A nanobody against a Mycoplasmatota proline dipeptidase

The target was a protein annotated as a proline dipeptidase from Mycoplasmatota, possibly a single domain of it. Its site was mostly helical, with a hydrophobic patch of methionine, leucine and isoleucine side chains bordered by asparagines and basic residues. All structures and outcomes here reflect a prediction model's view of the interface, and none was measured in a lab.

Target sequence: MKIYEIKKSKFIGYLLDVESIEDIKNKINKLRTQHKKARHVVYAYQFIDNNNNVRNAYTDDKEPKGVAGIPLMMLLNNKKISNKAIVIIRYFGGVELGKSNLLRAYLHTAKLVLENE

Starting nanobody: QVKLQESGGGLVQPGGSLRLSCASSVPISSFELLGWYRQAPGKQRELVAGINRRGKGFYADSVKGRFTISRDDAKNTVFLQMNSLTTEDTAVYYCNAIALTRRGVEEYWGQGTQVTVSS

A model of the two together, with the target as the first chain:
Amino acid sequence: MKIYEIKKSKFIGYLLDVESIEDIKNKINKLRTQHKKARHVVYAYQFIDNNNNVRNAYTDDKEPKGVAGIPLMMLLNNKKISNKAIVIIRYFGGVELGKSNLLRAYLHTAKLVLENE
Amino acid sequence: QVKLQESGGGLVQPGGSLRLSCASSVPISSFELLGWYRQAPGKQRELVAGINRRGKGFYADSVKGRFTISRDDAKNTVFLQMNSLTTEDTAVYYCNAIALTRRGVEEYWGQGTQVTVSS
Repeated sequence: MKIYEIKKSKFIGYLLDVESIEDIKNKINKLRTQHKKARHVVYAYQFIDNNNNVRNAYTDDKEPKGVAGIPLMMLLNNKKISNKAIVIIRYFGGVELGKSNLLRAYLHTAKLVLENE
Repeated sequence: QVKLQESGGGLVQPGGSLRLSCASSVPISSFELLGWYRQAPGKQRELVAGINRRGKGFYADSVKGRFTISRDDAKNTVFLQMNSLTTEDTAVYYCNAIALTRRGVEEYWGQGTQVTVSS
């Protein structure tokens, strides 16, 4: 777990293992329940399932399209990370960040989460 | 200083094609992520396509199957091939580059190139 704060917004990043589609959906739902006051729960994941099929998914979770999900997926793919999910939880701090600042905040949080990878 | 310069925009009829180029003043291998964004009149800027260091392209749903992002590291250039254009593709298109450094995230933008799809 890593935390990044900017302009009163708080970004909490997790790197989770992915064992199956059901497994990652349950883990993400658990995080949503633990963070009910959070405005957004953004994620990207890539893994190889039991049939050797590459499975991936991402979401912006009501953020402006393209500021989080695809950039996170690109980063996972770039580092050849499989069987992991990046999940980033955002608490809105009362100050709008704008799209460029949002993109940078999500990428900074992801960078912190991936430092040991 | 990092400089990104777009070219290839213009006026095109619906169903037509355009190829955008983004030339970088530094090796594009120095960037973790490269991409194209667009901003239409009265709308917010949105991601169109991204390409990572490995050369894998990622696309917004609205352009999948019509647009192709590519990179040529020897020419320090990122391309966006736009096919089957519609009036909804009318926008200013911006090149974007992201470097991840020990100090944080460095983000660079081009000045934009106008694409107009009109009969």

Residues are numbered sequentially along each chain, without an antibody numbering scheme. At the start, the binder's CDR2 lay against target I70, M73, M74, N77 and N78, while CDR3 ran along target S100, R104, L107, H108 and K111. CDR1 sat between them, and the framework reached target G66, I70 and K99. Each design was made from the best one so far, the parent sequence, and compared with it. All changes were in the binder.

E32G/R53Y/G104L seemed to diminish predicted affinity sharply, and the model could not place the binder reliably. E32 in CDR1 had rested on target L75 and hydrogen-bonded to N78, which R53 in CDR2 held through its backbone. Binder G104 in CDR3 had only grazed the target. Glycine removed a hydrogen-bonding side chain, but any of the three changes could have been responsible.

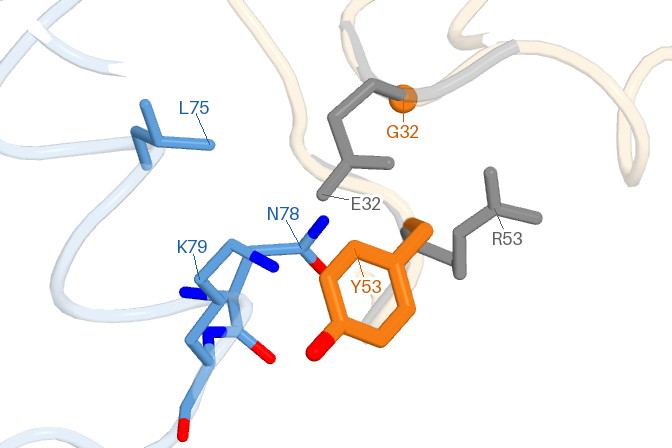
E32G and R53Y laid onto the parent's pose near target L75, N78 and K79, with old side chains gray, new ones orange and target residues blue. Here and below, any dashes link polar atoms that lie close in one sampled model; only those that persist from model to model count as bonds in the text.

Predicted binding, given L100I/G104A/V105A in CDR3, dropped steeply, again without a dependable pose. Binder L100 had lain on target L75 and K111, and V105 on target R104, L107 and H108. Reshaping one hydrophobic side chain and shortening the other plausibly left this helix poorly covered.

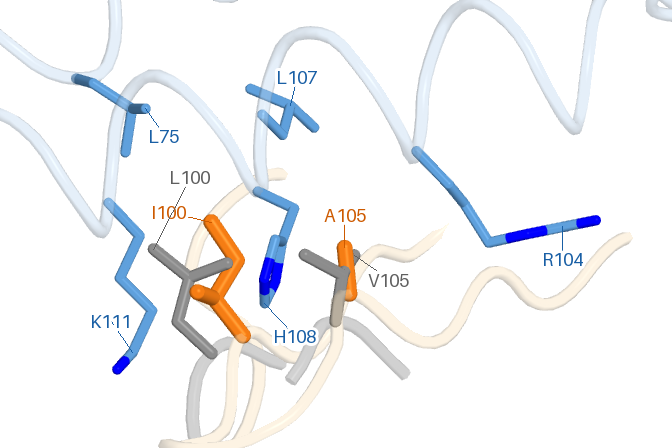
V105A and L100I near target L75, R104, L107, H108 and K111.

Once F58Y/I98V was made, the modelled interaction was about as strong as the parent's. The tyrosine in CDR2 kept the ring's contacts with target I70, M73 and M74, though not N77, and the smaller valine in CDR3 still reached target L107. Target N78 gained a hydrogen bond from binder N52 and lost one from R54. The parent sequence was retained.

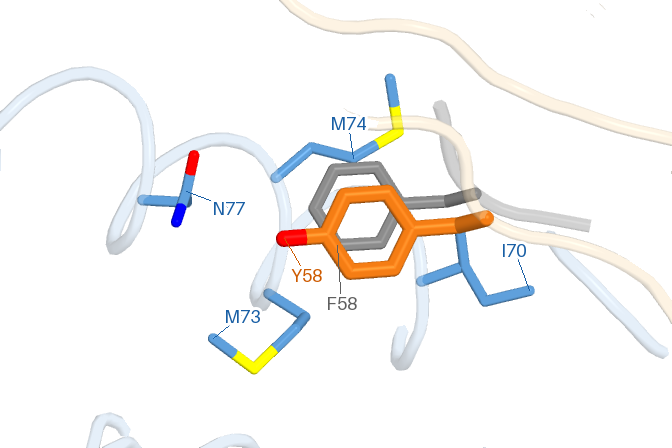
F58Y beside target I70, M73, M74 and N77.

Grafting L100F/T101G onto the parent sequence improved its predicted grip. Phenylalanine sat where leucine had, on target L75 and K111, and its broad face may have covered the leucine and the lysine's aliphatic stem better. The gain came despite the loss of backbone hydrogen bonds from binder residue 101 to target K111 and from R54 to target N78. The two changes could not be separated, and both were carried forward.

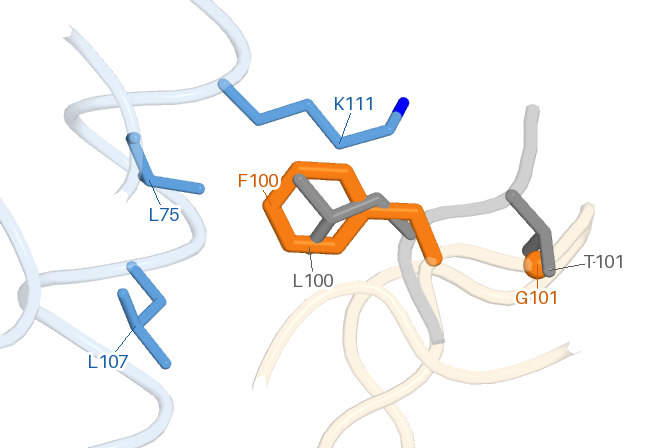
L100F and T101G with target L75, L107 and K111.

The R53S/F58Y variant showed reduced predicted binding. Serine kept the backbone hydrogen bond to target N78 and added one from its side chain, but lost the packing that arginine had made there in this parent. The tyrosine retained all of phenylalanine's partners. Since F58Y had been tolerated before, I suspected the short serine.

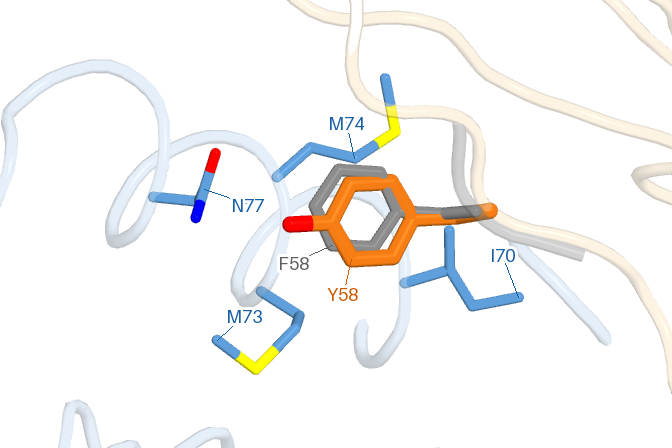
F58Y against target I70, M73, M74 and N77.

When L33V/N96S/E107F was introduced, predicted binding weakened greatly. L33 in CDR1 had spanned target P71, M74, L75 and L107, whereas valine reached only M74, and binder N52 slipped off that methionine. In CDR3, residue 96 lost a marginal contact with target L103. Phenylalanine at binder position 107 lay on target S100 and L103, giving up glutamate's hydrogen bond to S100 and salt bridge to R104. The thinner packing at the center looked a likely contributor.

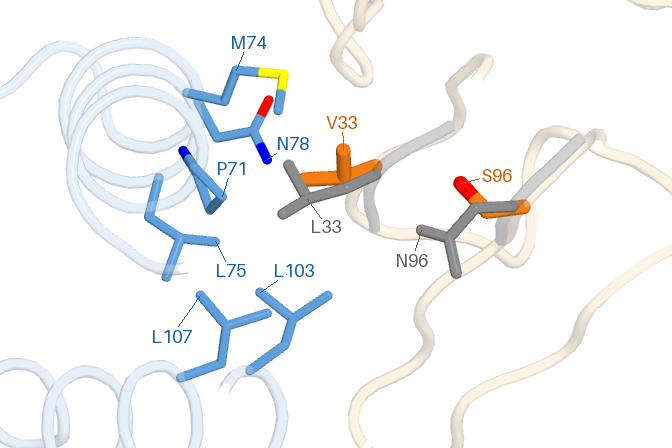
L33V and N96S near target P71, M74, L75, N78, L103 and L107.

E32L/I98V appeared to lower affinity in the prediction. Leucine still lay on target L75, but the backbone and side-chain hydrogen bonds to N78 were gone, and binder N52 again left target M74. V98 kept its contact with target L107, and binder E107 picked up L103. As I98V had been tolerated earlier, the lost polar contacts were the likelier cause.

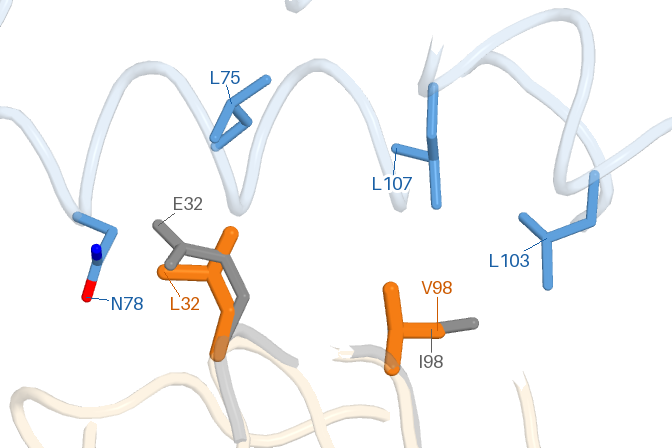
E32L and I98V with target L75, N78, L103 and L107.

Given R53S/F58K/E107N, computed binding fell a long way, and no trustworthy pose emerged. The changes removed the arginine lying on target N78, the ring on I70, M73 and M74, and the salt bridge to R104. A charged lysine would be a poor match for that hydrophobic patch, although its effect was not isolated.

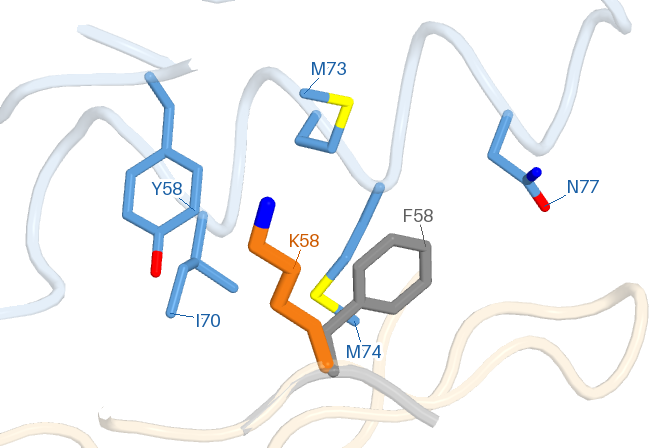
F58K laid onto the parent's pose, with target Y58, I70, M73, M74 and N77.

With L33F/F100Y/E107Q in place, the predicted interaction was badly undermined and the binder's position became uncertain. These were modest substitutions, but all fell on contact residues. A ring at 33 may have fitted poorly between target M74, L75 and L107. The tyrosine added a hydroxyl near target L75 and K111, and glutamine removed the charge facing target R104.

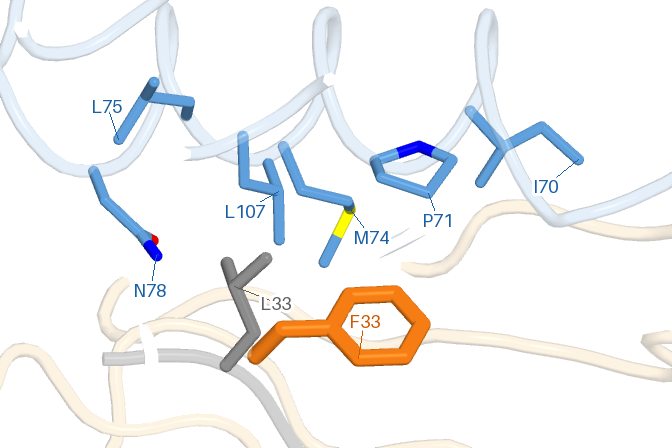
L33F among target I70, P71, M74, L75, N78 and L107.

Adding F58Y/G104R to the parent left its modelled grip essentially unchanged. Tyrosine again covered target I70, M73 and M74, while binder K56 took over the contact with N77. The new arginine found no stable partner where glycine had brushed target H108, so that position seemed peripheral. Neither change was kept.

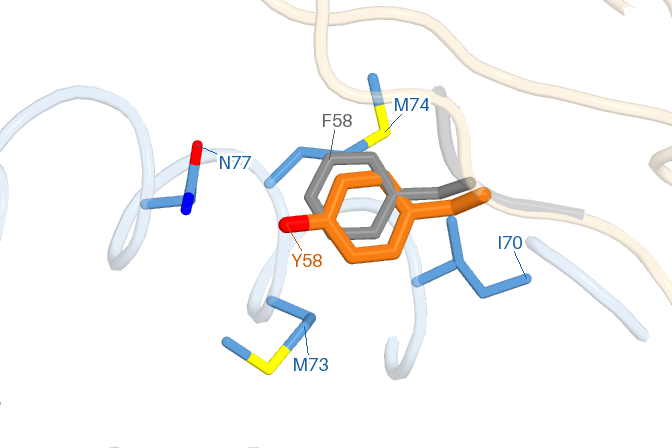
F58Y next to target I70, M73, M74 and N77.

The E32D/R54Y/F58L variant showed much poorer predicted binding and could not be placed with confidence. Aspartate shortened the side chain that had reached target N78, and leucine replaced the ring over the methionines. R54 in CDR2 had hydrogen-bonded to the backbone of target N77 and lain along N78 and K80. Removing its positive charge from beside K80 might have been expected to help, but any benefit was hidden in this combination.

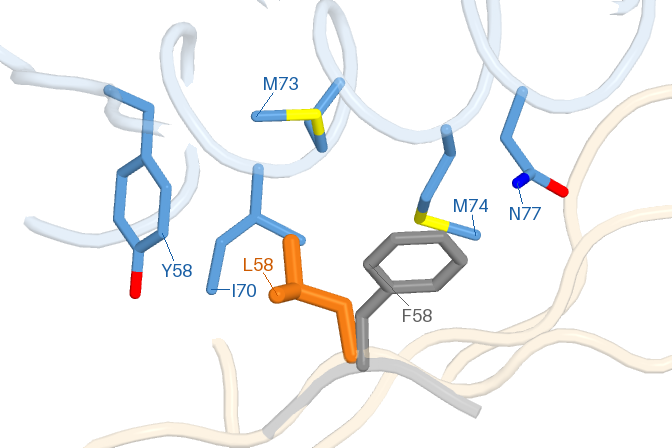
F58L laid onto the parent's pose, with target Y58, I70, M73, M74 and N77.

On introducing R53K/F58L/G104P, binding was predicted to weaken considerably. Lysine preserved arginine's contacts with target N78, proline only grazed H108, and leucine kept I70, M73 and M74 but lost N77. Binder R102 and R103 gained contacts with target K111 and H108, while N52 left target M74 and V105 left target L107. Tyrosine had lost N77 harmlessly, so the smaller surface of leucine or a proline-induced shift in CDR3 seemed a better explanation.

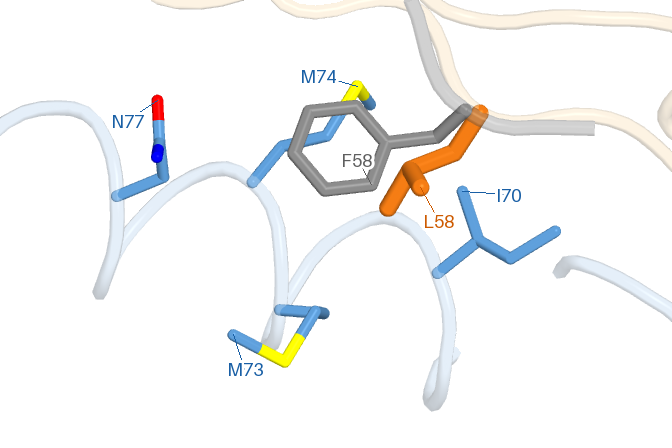
F58L facing target I70, M73, M74 and N77.

F58V/F100E seemed to cut predicted affinity severely, leaving no reliable pose. Both aromatic contacts were removed at once. Valine was probably too short to cover target M73 and M74, and glutamate, although it could in principle pair with target K111, would have put a charge against L75.

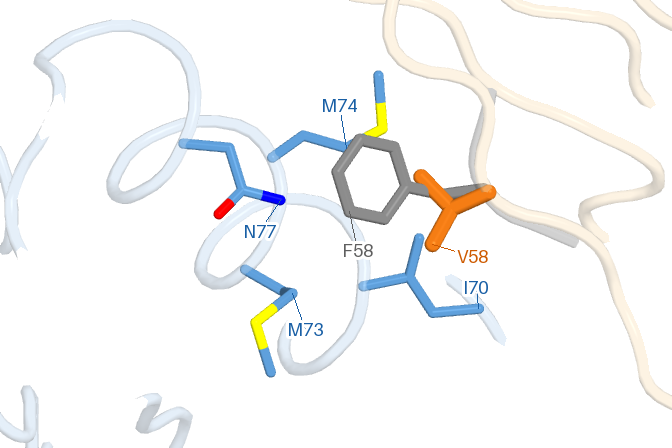
F58V near target I70, M73, M74 and N77.

Predicted binding rose with E106N/E107T. Binder residue 106 made no lasting contact before or after. Threonine gave up the salt bridge to target R104 and the contacts with S100, but still lay against R104. Around it, binder I98 reached target L103, G101 formed a backbone hydrogen bond to K111, and framework W109 hydrogen-bonded to S100. The salt bridge was evidently dispensable, and a smaller residue may have let CDR3 settle against the helix. This became the parent sequence.

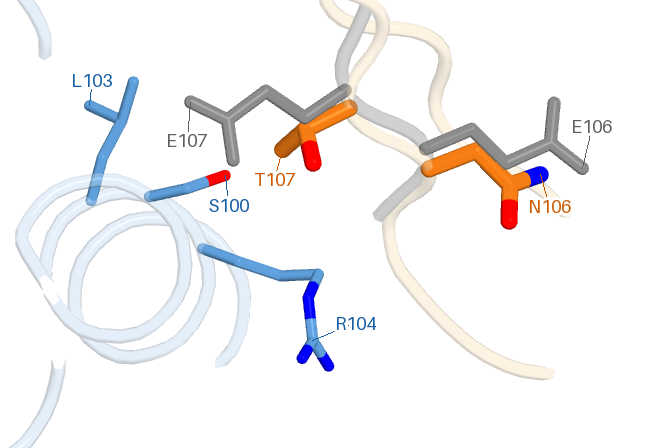
E107T and E106N with target S100, L103 and R104.

Once N52K/F100M was made, the modelled interaction was greatly weakened, with no convincing pose. N52 in CDR2 had packed on target M74 and N78 and hydrogen-bonded to both N77 and N78. A long, charged lysine could hardly reproduce that compact amide network. Methionine also replaced the ring on target L75 and K111, so the cause may have been shared.

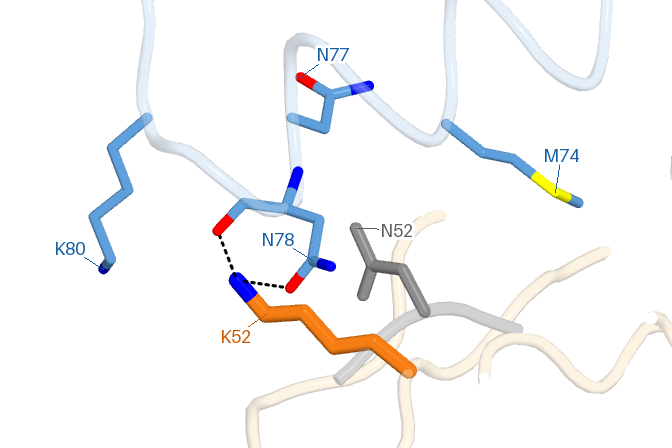
N52K near target M74, N77, N78 and K80.

Grafting G55S/I98V/T107I onto the parent tightened its predicted grip. Isoleucine kept the contact with target R104 and extended to L103, which the shortened V98 relinquished while staying on target L107. Residue 55 in CDR2 had no stable contact in either form, and binder W109 lost its packing on target S100 but kept the hydrogen bond. A branched hydrophobic side chain plausibly suited L103 and the stem of R104, though it was not tested alone. All three changes were carried forward.

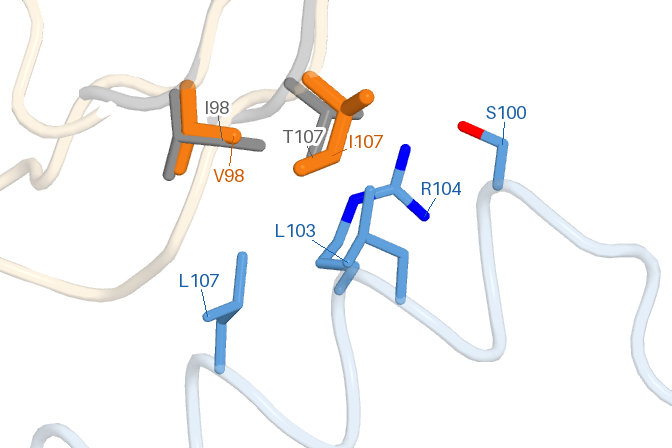
T107I and I98V with target S100, L103, R104 and L107.

The L34R/F100L variant showed weaker computed binding. Residue 34 in CDR1 only skimmed target M74 as either leucine or arginine. The restored leucine at 100 made little contact with target L75 and K111, and binder R53 lost its packing on target N78. This supported a preference for phenylalanine, although the arginine may have had an indirect cost.

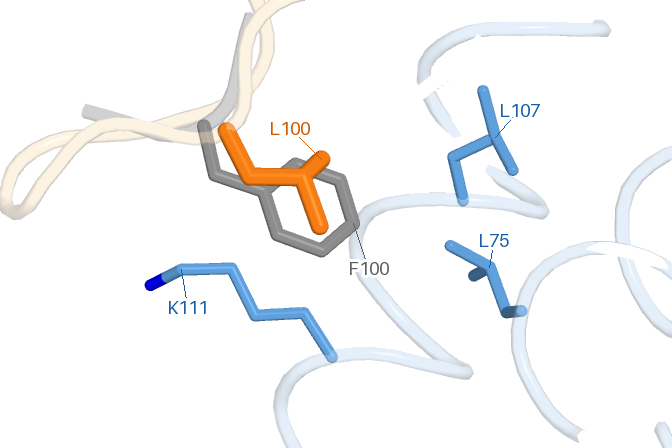
F100L beside target L75, L107 and K111.

When L33W/F58L/V98F was introduced, predicted binding weakened drastically. Tryptophan touched target I70 and M74 but lost P71, L75 and L107, and leucine at 58 held only M73 and M74. F98 reached target L75 as well as L107, yet framework L47 lost its backbone hydrogen bond to target K65, and V105 came off target R104. Two bulky rings near the center may have pushed the binder out of register.

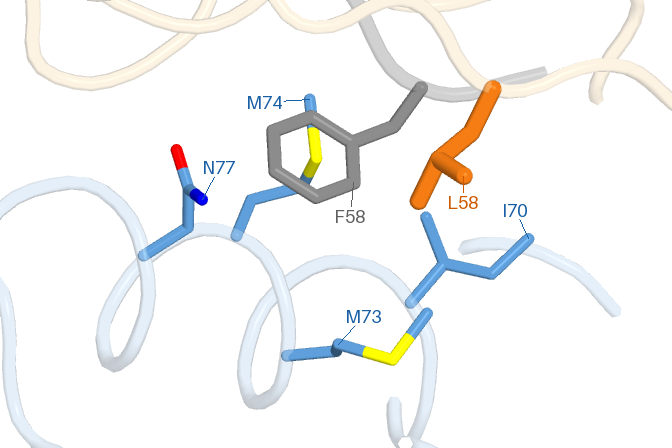
F58L with target I70, M73, M74 and N77.

The best design was therefore the one produced by G55S/I98V/T107I, which differed from the start by G55S/I98V/L100F/T101G/E106N/E107I. It was predicted to bind far better than the starting nanobody, with a confidently modelled interface.

Final sequence: QVKLQESGGGLVQPGGSLRLSCASSVPISSFELLGWYRQAPGKQRELVAGINRRSKGFYADSVKGRFTISRDDAKNTVFLQMNSLTTEDTAVYYCNAVAFGRRGVNIYWGQGTQVTVSS

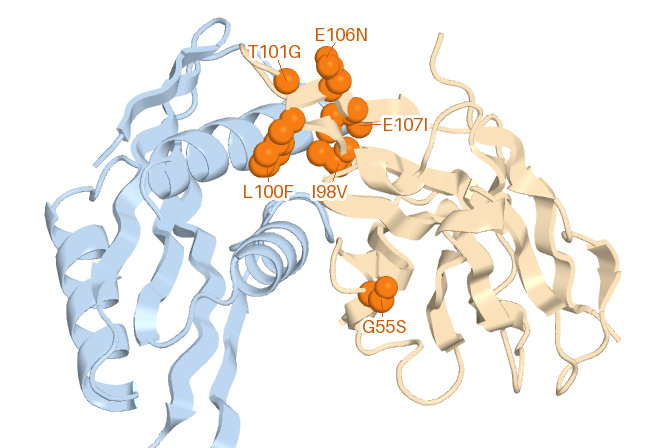
The whole final complex, with the target pale blue, the binder pale orange and the side chains that differ from the start as orange spheres.

Taken together, the predictions favor closely fitted hydrophobic side chains over the middle of this site, with the caution that every design combined changes. They favor leucine at binder position 33, spanning target P71, M74, L75 and L107; phenylalanine, or a tolerated tyrosine, at 58 over target I70, M73 and M74; and phenylalanine at 100 on target L75 and K111. Along the CDR3 helix contact, they favor valine or isoleucine at 98, valine at 105, and isoleucine at 107 against target L103 and R104, where no salt bridge was needed.

At the polar rim, they favor keeping binder E32, N52, R53 and R54 around target N77 and N78. Framework Y37, Q44, R45, L47 and W109 completed the modelled interface at target K65, G66, I70, K99 and S100, but were never varied. The predictions argue against resizing residue 33, putting small or charged side chains at 58 or 100, and giving up the hydrogen bonds to target N78.